A large, flat tryptophan side chain sits on a helix of a bacterial pilin assembly protein, one turn from a glutamate. Together with a second helix and an alanine-rich loop, these residues formed the site for a 124-residue nanobody. A structure prediction model supplied every structure and binding outcome described here, and nothing was measured.

Target sequence: MNAKQFVENWVKLRSELLLSFMNAHEESEVAARIAALELTPKQHEQLRAILDSVLRDTMYTLLLGLDGAASIGGEQQTYTLHDESGNLISDCGELEAAAWEAFHGQDQAPEGD

Starting nanobody sequence: QVQLQESGGGLVQAGGSLKLSCTASGLTFSKYSMGWFRQIARKKREFVASIWSLLGMTNYLDSVKGRFIISRDDAKNTLYLQMNSLKPEDTAVYYCAALEGPYGSSLDERYDYWGQGTQVTVSS

Predicted structure:
């Protein structure tokens, strides 16, 4: 497993978690708390967008922390991450690059300010 | 027009200190994550340190961690790099770089704006 495939699995997990949180038939604490709000359809979609952004930003920051490109809890470390076959996933900024493409790569260059 | 201007480079003996500055104009400084990169002749540009707009989070190249301190003064639109315990291998041209948004990066291709560079030379 390389950095790109690893990050693609995180993208998949992001989508699965979001669907689970927003599904009133799920028995999770998050789904139950959202259902109890009795949101309008508009508010429900706004909350979905907020949670999607929270997941994106949290997962991106964590992936950078694993690559040593960010601090986690105020501490920056150089971690080594291997799959079960011994392949190095966190090789030399490749995890940071893959995370950027997967979580922010659909944002073209920053909008002109 | 966005412009970044480095200053504070020079010649220093090993074990010495220098403080680099980078003054920014033409941007809302607090919206930008900032970085320092360095380049030794005929080598790829190397990440040195970043300071994110998000939470002021700081990150360093392993070989400078504990010796270099990145900081920013948003009121002065200025980025700093305090370089202590300098070694001959720190000799390089140092570049200031700016990236709009909350996240900094160790990847030079992510940065939108660059300064012209300032030479740091550490003699043994």
């Amino acid at each position: 497993m390389n950095a790109k495939q690893f990050v693609e699995n995180w993208v998949k997990l992001r989508s699965e978690l979001l669907l689970s949180f927003m599904n009133a038939h799920e028995e999770s604490e998050v789904a139950a708390r959202i259902a109890a709000l009795e949101l309008t359809p508009k508010q429900h979609e706004q909350l979905r967008a907020i949670l999607d952004s929270v997941l994106r930003d949290t997962m991106y920051t964590l992936l950078l922390g694993l690559d040593g490109a960010a601090s986690i809890g105020g501490e920056q470390q150089t971690y080594t991450l291997h799959d079960e076959s011994g392949n190095l996933i966190s090789d030399c900024g490749e995890l940071e690059a893959a995370a950027w493409e997967a979580f922010h790569g659909q944002d073209q260059a920053p909008e002109g300010d | 027009q966005v412009q970044l201007q480095e200053s504070g480079g020079g010649l220093v003996q090993a074990g010495g200190s220098l403080k680099l500055s980078c003054t920014a104009s033409g941007l809302t400084f607090s919206k930008y994550s900032m970085g320092w990169f360095r380049q030794i002749a005929r080598k790829k540009r190397e990440f040195v340190a970043s300071i994110w707009s998000l939470l002021g989070m700081t990150n360093y190249l392993d070989s400078v961690k504990g010796r270099f301190i990145i900081s920013r003064d948003d009121a002065k639109n200025t980025l700093y790099l305090q370089m202590n315990s300098l070694k001959p291998e720190d000799t390089a041209v140092y570049y200031c770089a700016a990236l709009e948004g909350p996240y900094g990066s160790s990847l030079d291709e992510r940065y939108d704006y660059w300064g012209q560079g300032t030479q740091v030379t550490v003699s043994s």

Numbering runs sequentially along each chain, with no antibody numbering scheme. At the start, the nanobody's CDR3 loop met that tryptophan, W100, along with the target's E96, A97, D57 and Y60. Its CDR2 loop lay against the target's L64 and the loop residues A69, A70 and S71. Every replacement below was made in the binder and compared with the parent sequence, meaning the best design up to that point.

## Trial 1: positions 57 and 110

Per the model, binding after M57→Y/R110→S moved sharply downward. In the parent sequence, M57 in CDR2 rested on the target's S71, and R110 in CDR3 lay against the target's W100. Serine may have been too short to cover that ring, or tyrosine too bulky for the loop, but the variant had no reliable pose to settle the question.

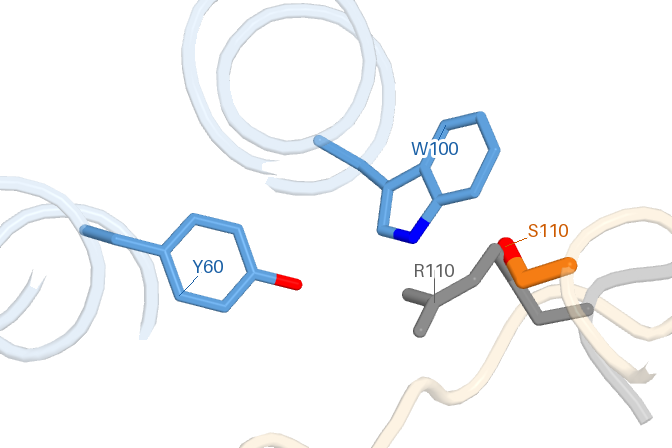
R110→S near the target's Y60 and W100, with the old side chain in gray, the new one in orange and target residues in blue. In every panel, a dashed line is a polar contact in that particular model; the text goes by what most predictions agree on, which may be fewer bonds.

## Trial 2: position 59

Against the parent sequence, the N59→I variant won on predicted affinity and was carried forward. The CDR2 asparagine had touched the target's A69 and A70 and hydrogen bonded to the backbone of S71. Isoleucine gave up that bond but packed against all three plus Q76, while the binder's M57 gained contact with A70. The alanine methyl groups probably suited a nonpolar partner.

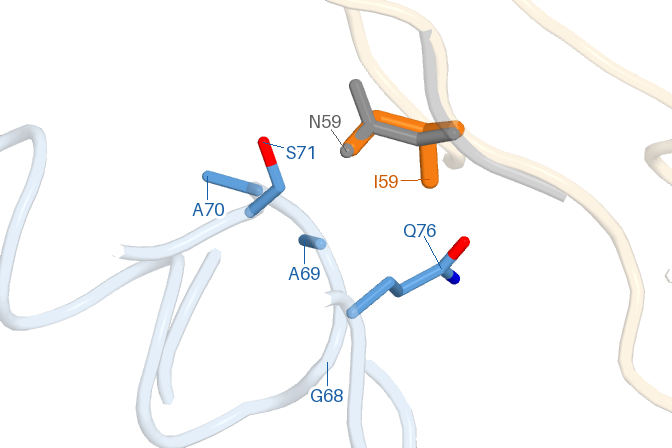
N59→I beside the target's A69, A70, S71 and Q76.

## Trial 3: position 103

The predicted outcome of Y103→H was a loss of binding. The CDR3 tyrosine had hydrogen bonded to the target's D57 and leaned on its Y60 and H104. Histidine touched all three but bonded to H104 instead. Despite new contacts elsewhere, including a salt bridge from the binder's R110 to the target's E101, the exchange seems to have been a poor one.

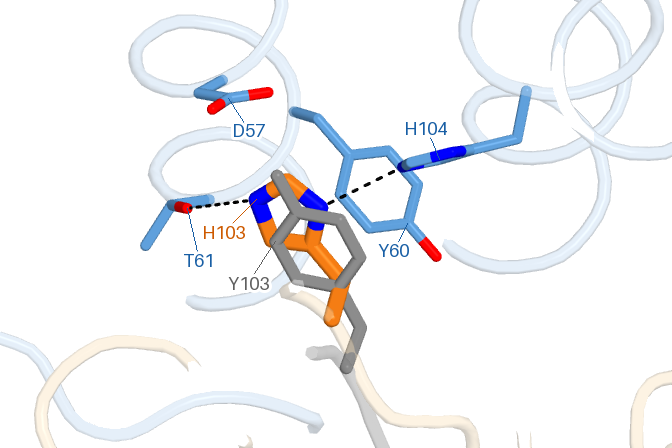
Y103→H among the target's D57, Y60, T61 and H104.

## Trial 4: positions 52 and 103

Relative to the parent sequence, W52→F/Y103→H made the nanobody a much poorer binder in the model, with no dependable pose. W52 in CDR2 had covered the target's L64 and A70. Since Y103→H alone had cost less, the smaller phenylalanine probably added to the damage by leaving part of that nonpolar patch bare.

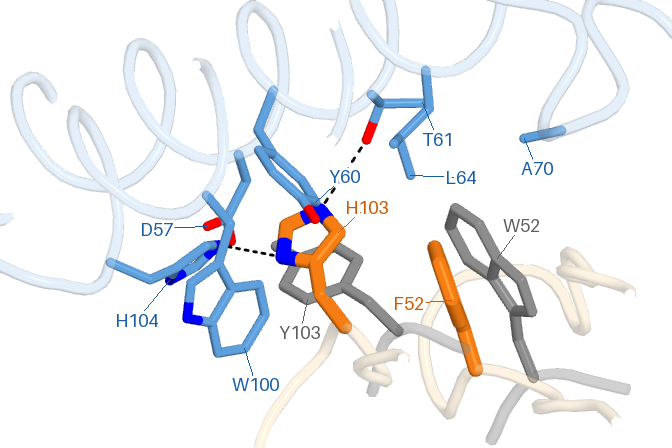
W52→F/Y103→H with the target's D57, Y60, L64, A70 and H104.

## Trial 5: positions 103 and 110

I'd call Y103→H/R110→H neutral for predicted binding, and the parent sequence stayed. The binder's H103 again traded the bond to the target's D57 for one to H104, while H110 took over arginine's contact with W100. Because Y103→H alone had lost ground, H110 appeared to compensate, perhaps because its flat ring suited the tryptophan.

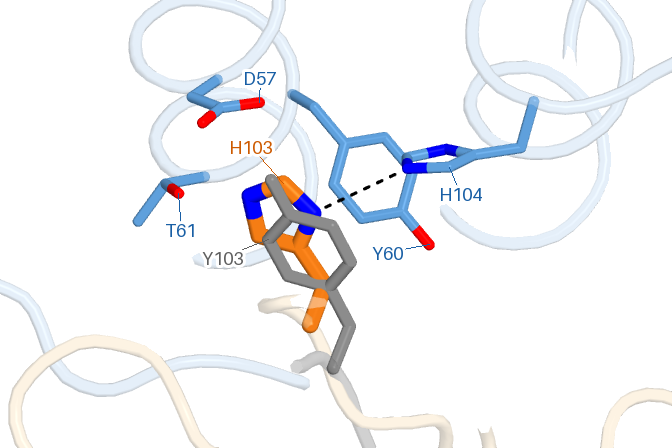
Y103→H near the target's D57, Y60 and H104.

## Trial 6: positions 106 and 110

The S106→T/R110→H replacements boosted predicted affinity, and both were kept. In CDR3, threonine preserved serine's backbone and side-chain hydrogen bonds to the target's E96 and, with its extra methyl group, added packing on A69 and E96. The binder's H110 stayed on the target's W100, joined by L99. Either replacement, or both, could have supplied the gain.

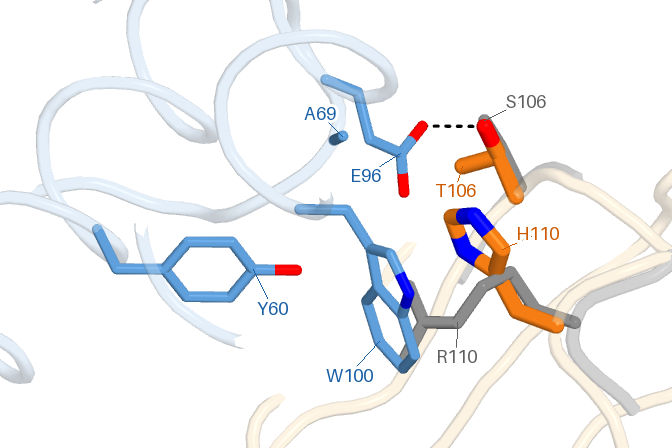
S106→T/R110→H beside the target's A69, E96 and W100.

## Trial 7: position 52

Binding after W52→Q moved downward in the model. Tryptophan had by now spanned the target's T61, L64 and A70, whereas glutamine held no lasting contact. This single replacement suggested that a flexible, polar side chain could not stand in for a broad ring on such a greasy surface.

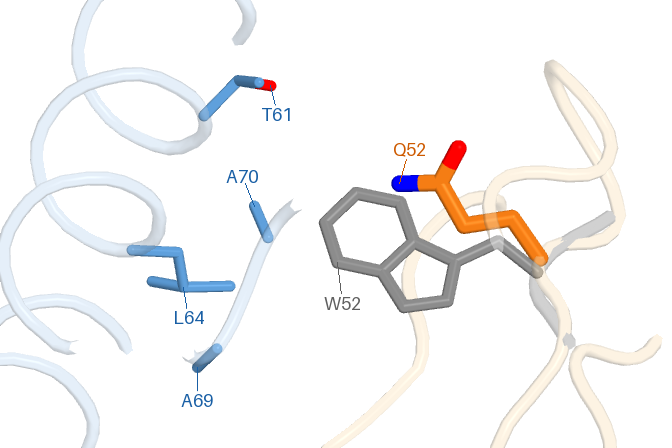
W52→Q facing the target's T61, L64 and A70.

## Trial 8: positions 52, 57 and 110

Against the parent sequence, W52→Y/M57→L/H110→Y lost heavily on predicted affinity. The original residues had packed on the target's T61, L64, A70, S71 and W100, and the model could not place the variant with confidence. Losing W52 was a plausible cause, given the earlier trials, though the other two replacements could have contributed.

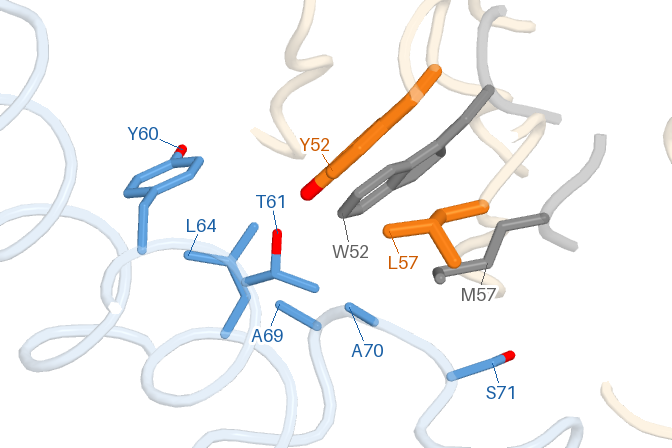
W52→Y/M57→L near the target's T61, L64, A70 and S71.

## Trial 9: positions 103, 104 and 106

The computed outcome of Y103→P/G104→E/T106→P was a large loss of binding, without a trustworthy pose. Proline restricts the backbone and lacks the hydroxyls that Y103 and T106 had offered the target's D57 and E96. The binder's G104 had only grazed the target's L64 and E96, so glutamate there may also have crowded the site and repelled E96.

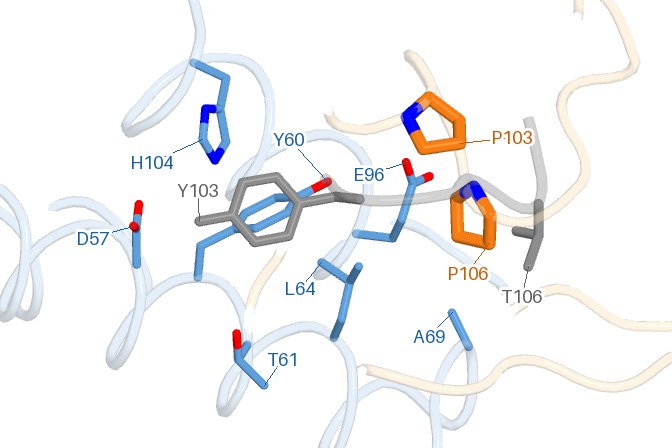
Y103→P/T106→P with the target's D57, Y60, A69, E96 and H104.

## Trial 10: positions 57, 103 and 105

Relative to the parent sequence, M57→Q/Y103→L/S105→H gave a roughly equivalent binder in the model and was not kept. Glutamine swapped methionine's packing for a hydrogen bond to the backbone of the target's S71. Leucine still touched the target's D57 and Y60 but lost the hydrogen bond and the H104 contact. Histidine retained serine's bond to the target's E96 and reached W100. Gains and losses may have cancelled.

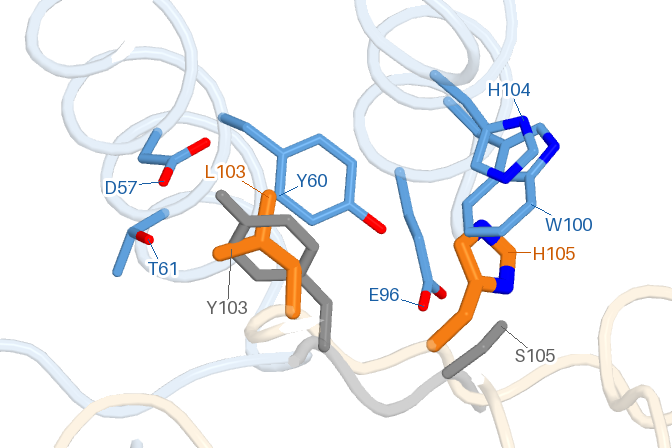
Y103→L/S105→H among the target's D57, Y60, E96 and W100.

## Trial 11: positions 103 and 110

I'd call Y103→H/H110→R a loser for predicted binding. The binder's H103 bonded to the target's T61 instead of D57 and left H104, while the restored arginine lay on W100 as histidine had. The result agreed with trials 3 and 5, where H103 had fared worse alongside R110 than alongside H110.

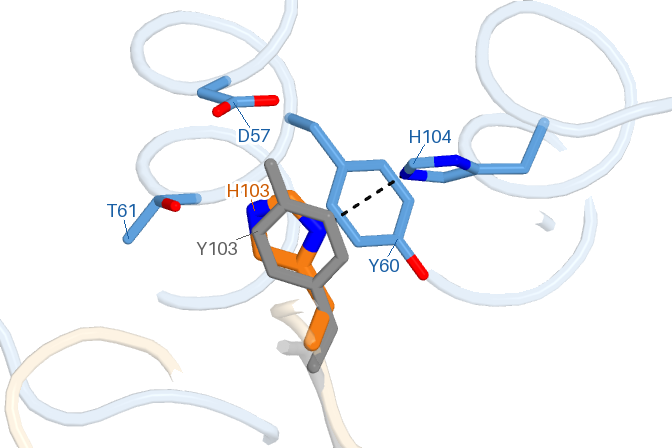
Y103→H beside the target's D57, Y60, T61 and H104.

## Trial 12: positions 58 and 59

The T58→I/I59→M replacements severely compromised predicted affinity. In CDR2, T58 had only brushed the target's Q76, and I58 made a backbone hydrogen bond to S71. Methionine touched the same target residues as I59, namely A69, A70, S71 and Q76. These contacts did not explain the drop.

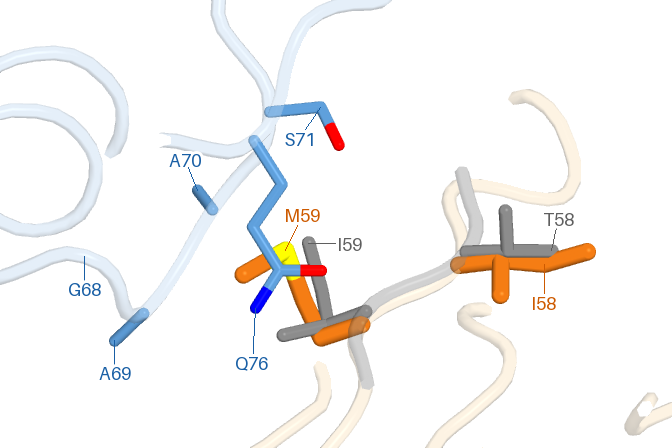
T58→I/I59→M along the target's A69, A70, S71 and Q76.

## Trial 13: positions 106 and 107

Per the model, binding after T106→I/L107→F moved steeply downward. Isoleucine kept the backbone bond to the target's E96 but lost threonine's side-chain bond and its contact with A69. Phenylalanine, next along CDR3, covered the target's E96 and A97 as leucine had, and added G93. Depriving a carboxylate of its hydroxyl partner was a likely cost, though it was not tested alone.

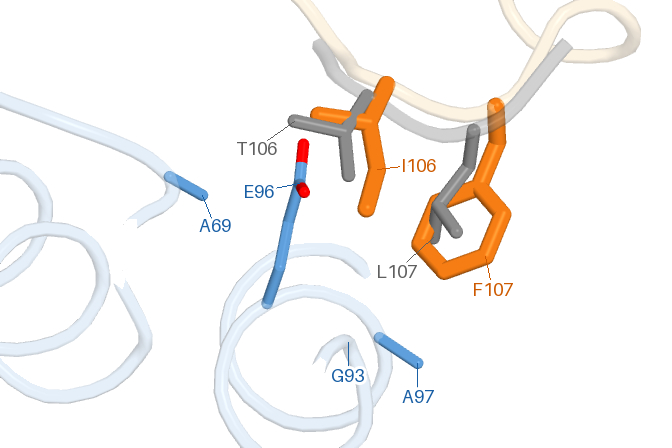
T106→I/L107→F near the target's A69, G93, E96 and A97.

## Trial 14: positions 52 and 105

Against the parent sequence, W52→S/S105→T lost badly on computed affinity and yielded no convincing pose. Threonine could in principle have kept the hydrogen bond from the binder's S105 to the target's E96. Serine could hardly have covered the target's T61, L64 and A70, which made the missing tryptophan the stronger suspect.

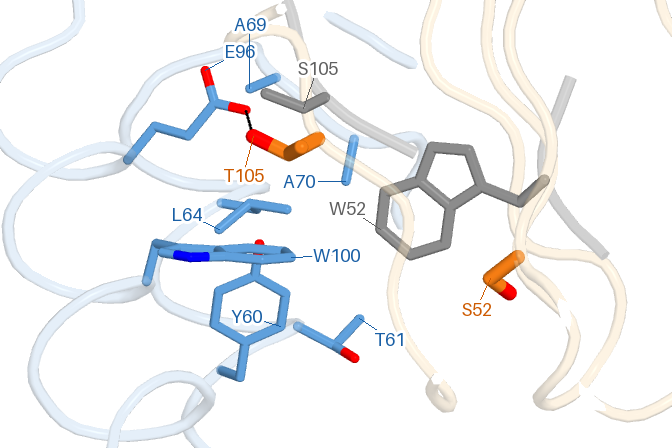
W52→S/S105→T with the target's T61, L64, A70 and E96.

## Trial 15: positions 59, 103 and 106

The predicted outcome of I59→N/Y103→H/T106→R was a loss of binding. Asparagine bonded to the target's backbone at A69, A70 and S71, histidine bonded to its T61 and H104 instead of D57, and arginine formed salt bridges with its D67 and E96. These polar contacts did not add up to a gain. N59 and H103 had each been the weaker choice before, so arginine's own effect remained unclear.

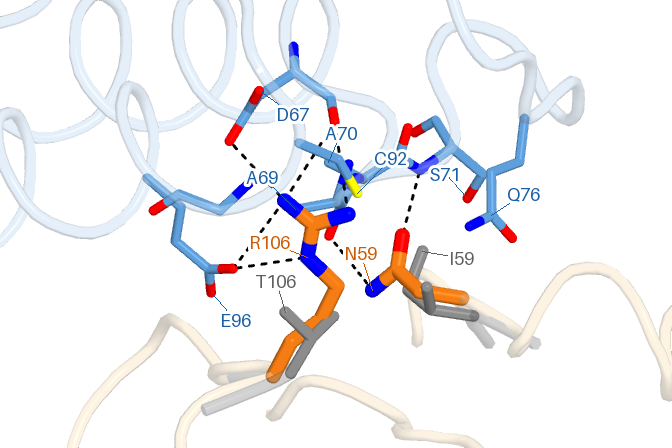
I59→N/T106→R near the target's D67, A69, A70, S71 and E96.

## Trial 16: positions 57, 103 and 107

Relative to the parent sequence, M57→I/Y103→H/L107→F made an about equally good binder in the model and was not adopted. Isoleucine preserved the packing on the target's A70 and S71, and phenylalanine that on E96 and A97, although the binder's S105 lost its bond to E96. This time histidine bonded to both D57 and H104 of the target, which may have softened the loss of tyrosine. F107 was tolerated here, pointing further toward I106 as the problem in trial 13.

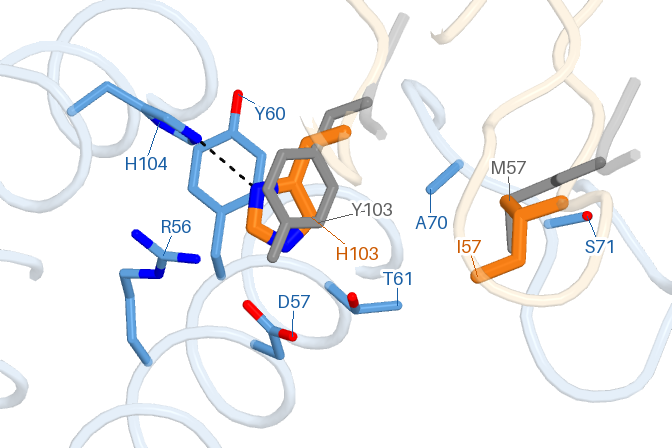
M57→I/Y103→H with the target's D57, Y60, A70, S71 and H104.

## Trial 17: positions 57, 102 and 107

I'd call M57→N/P102→K/L107→R a winner for predicted binding, and all three entered the parent sequence. Asparagine gave up methionine's contact with the target's A70 but hydrogen bonded to the S71 backbone. In CDR3, where proline had made no stable contact, lysine formed a salt bridge with the target's D57, despite the like-charged R56 nearby. Arginine kept leucine's contact with the target's E96 but not A97. Added positive charge plausibly suited this acidic site, though no replacement could be credited alone.

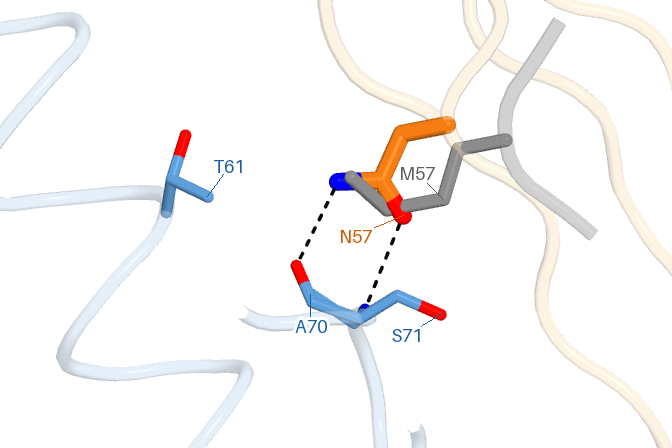
M57→N beside the target's T61, A70 and S71.

## Trial 18: positions 59 and 101

The I59→V/G101→S replacements raised predicted affinity, and both were kept. The smaller valine still packed on the target's A69 and A70 while letting go of Q76. In CDR3, serine hydrogen bonded to the target's H104 where glycine had made no regular contact, and the binder's Y103 regained its packing on H104. The gain could have come from either end of the interface.

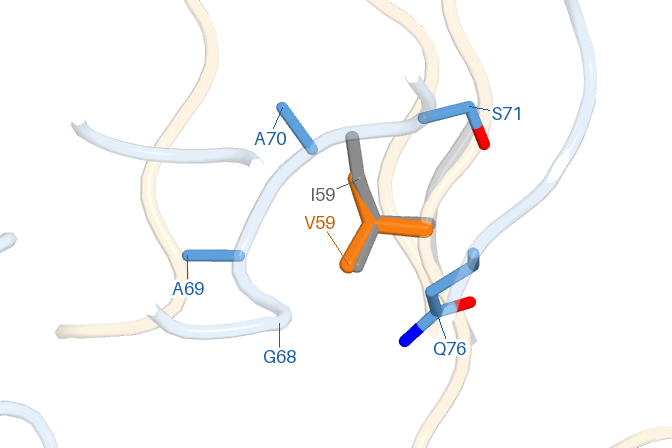
I59→V against the target's A69, A70, S71 and Q76.

## The resulting design

The best design overall came from trial 18 and carried M57→N/N59→V/G101→S/P102→K/S106→T/L107→R/R110→H. It was predicted to bind far better than the starting nanobody, with a confidently modelled interface.

Final sequence: QVQLQESGGGLVQAGGSLKLSCTASGLTFSKYSMGWFRQIARKKREFVASIWSLLGNTVYLDSVKGRFIISRDDAKNTLYLQMNSLKPEDTAVYYCAALESKYGSTRDEHYDYWGQGTQVTVSS

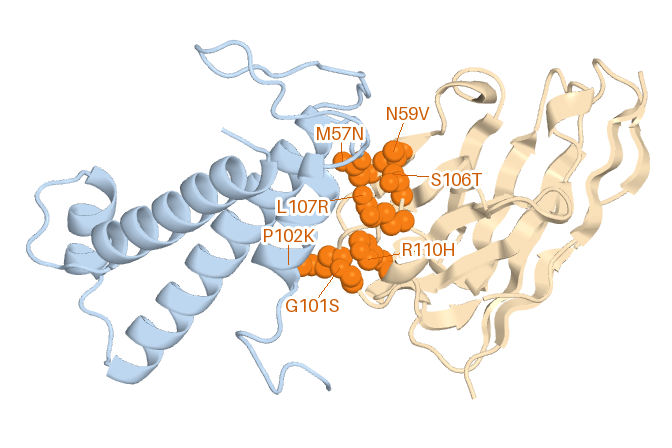
The whole final complex, with the target in pale blue, the binder in pale orange and side chains that differ from the start as orange spheres.

## What this target wants

The predictions favored a broad aromatic side chain over the target's Y60, T61, L64 and A70. The binder's W52 filled that role, and every variant without it fared worse. Next door, the target's A69 and A70 suited a branched nonpolar residue at binder position 59, either isoleucine or valine. The exposed backbone at the target's S71 and Q76 took hydrogen bonds from the binder's N57, T58, Y60 and K65.

The acidic residues were best served by hydrogen bond donors. The binder's S105 and T106 held the target's E96, while Y103 bonded to its D57 and packed on its Y60 and H104. The binder's K102 added a salt bridge to D57, and S101 a bond to H104, although both arrived with other replacements. Against the target's W100, the model appeared to prefer histidine to arginine at binder position 110, with L99 alongside.

The predictions argued against shrinking W52 or swapping Y103 for histidine and, less directly, against prolines at 103 and 106 or a purely nonpolar side chain at 106. They also showed that extra hydrogen bonds and salt bridges were no guarantee of better modelled binding.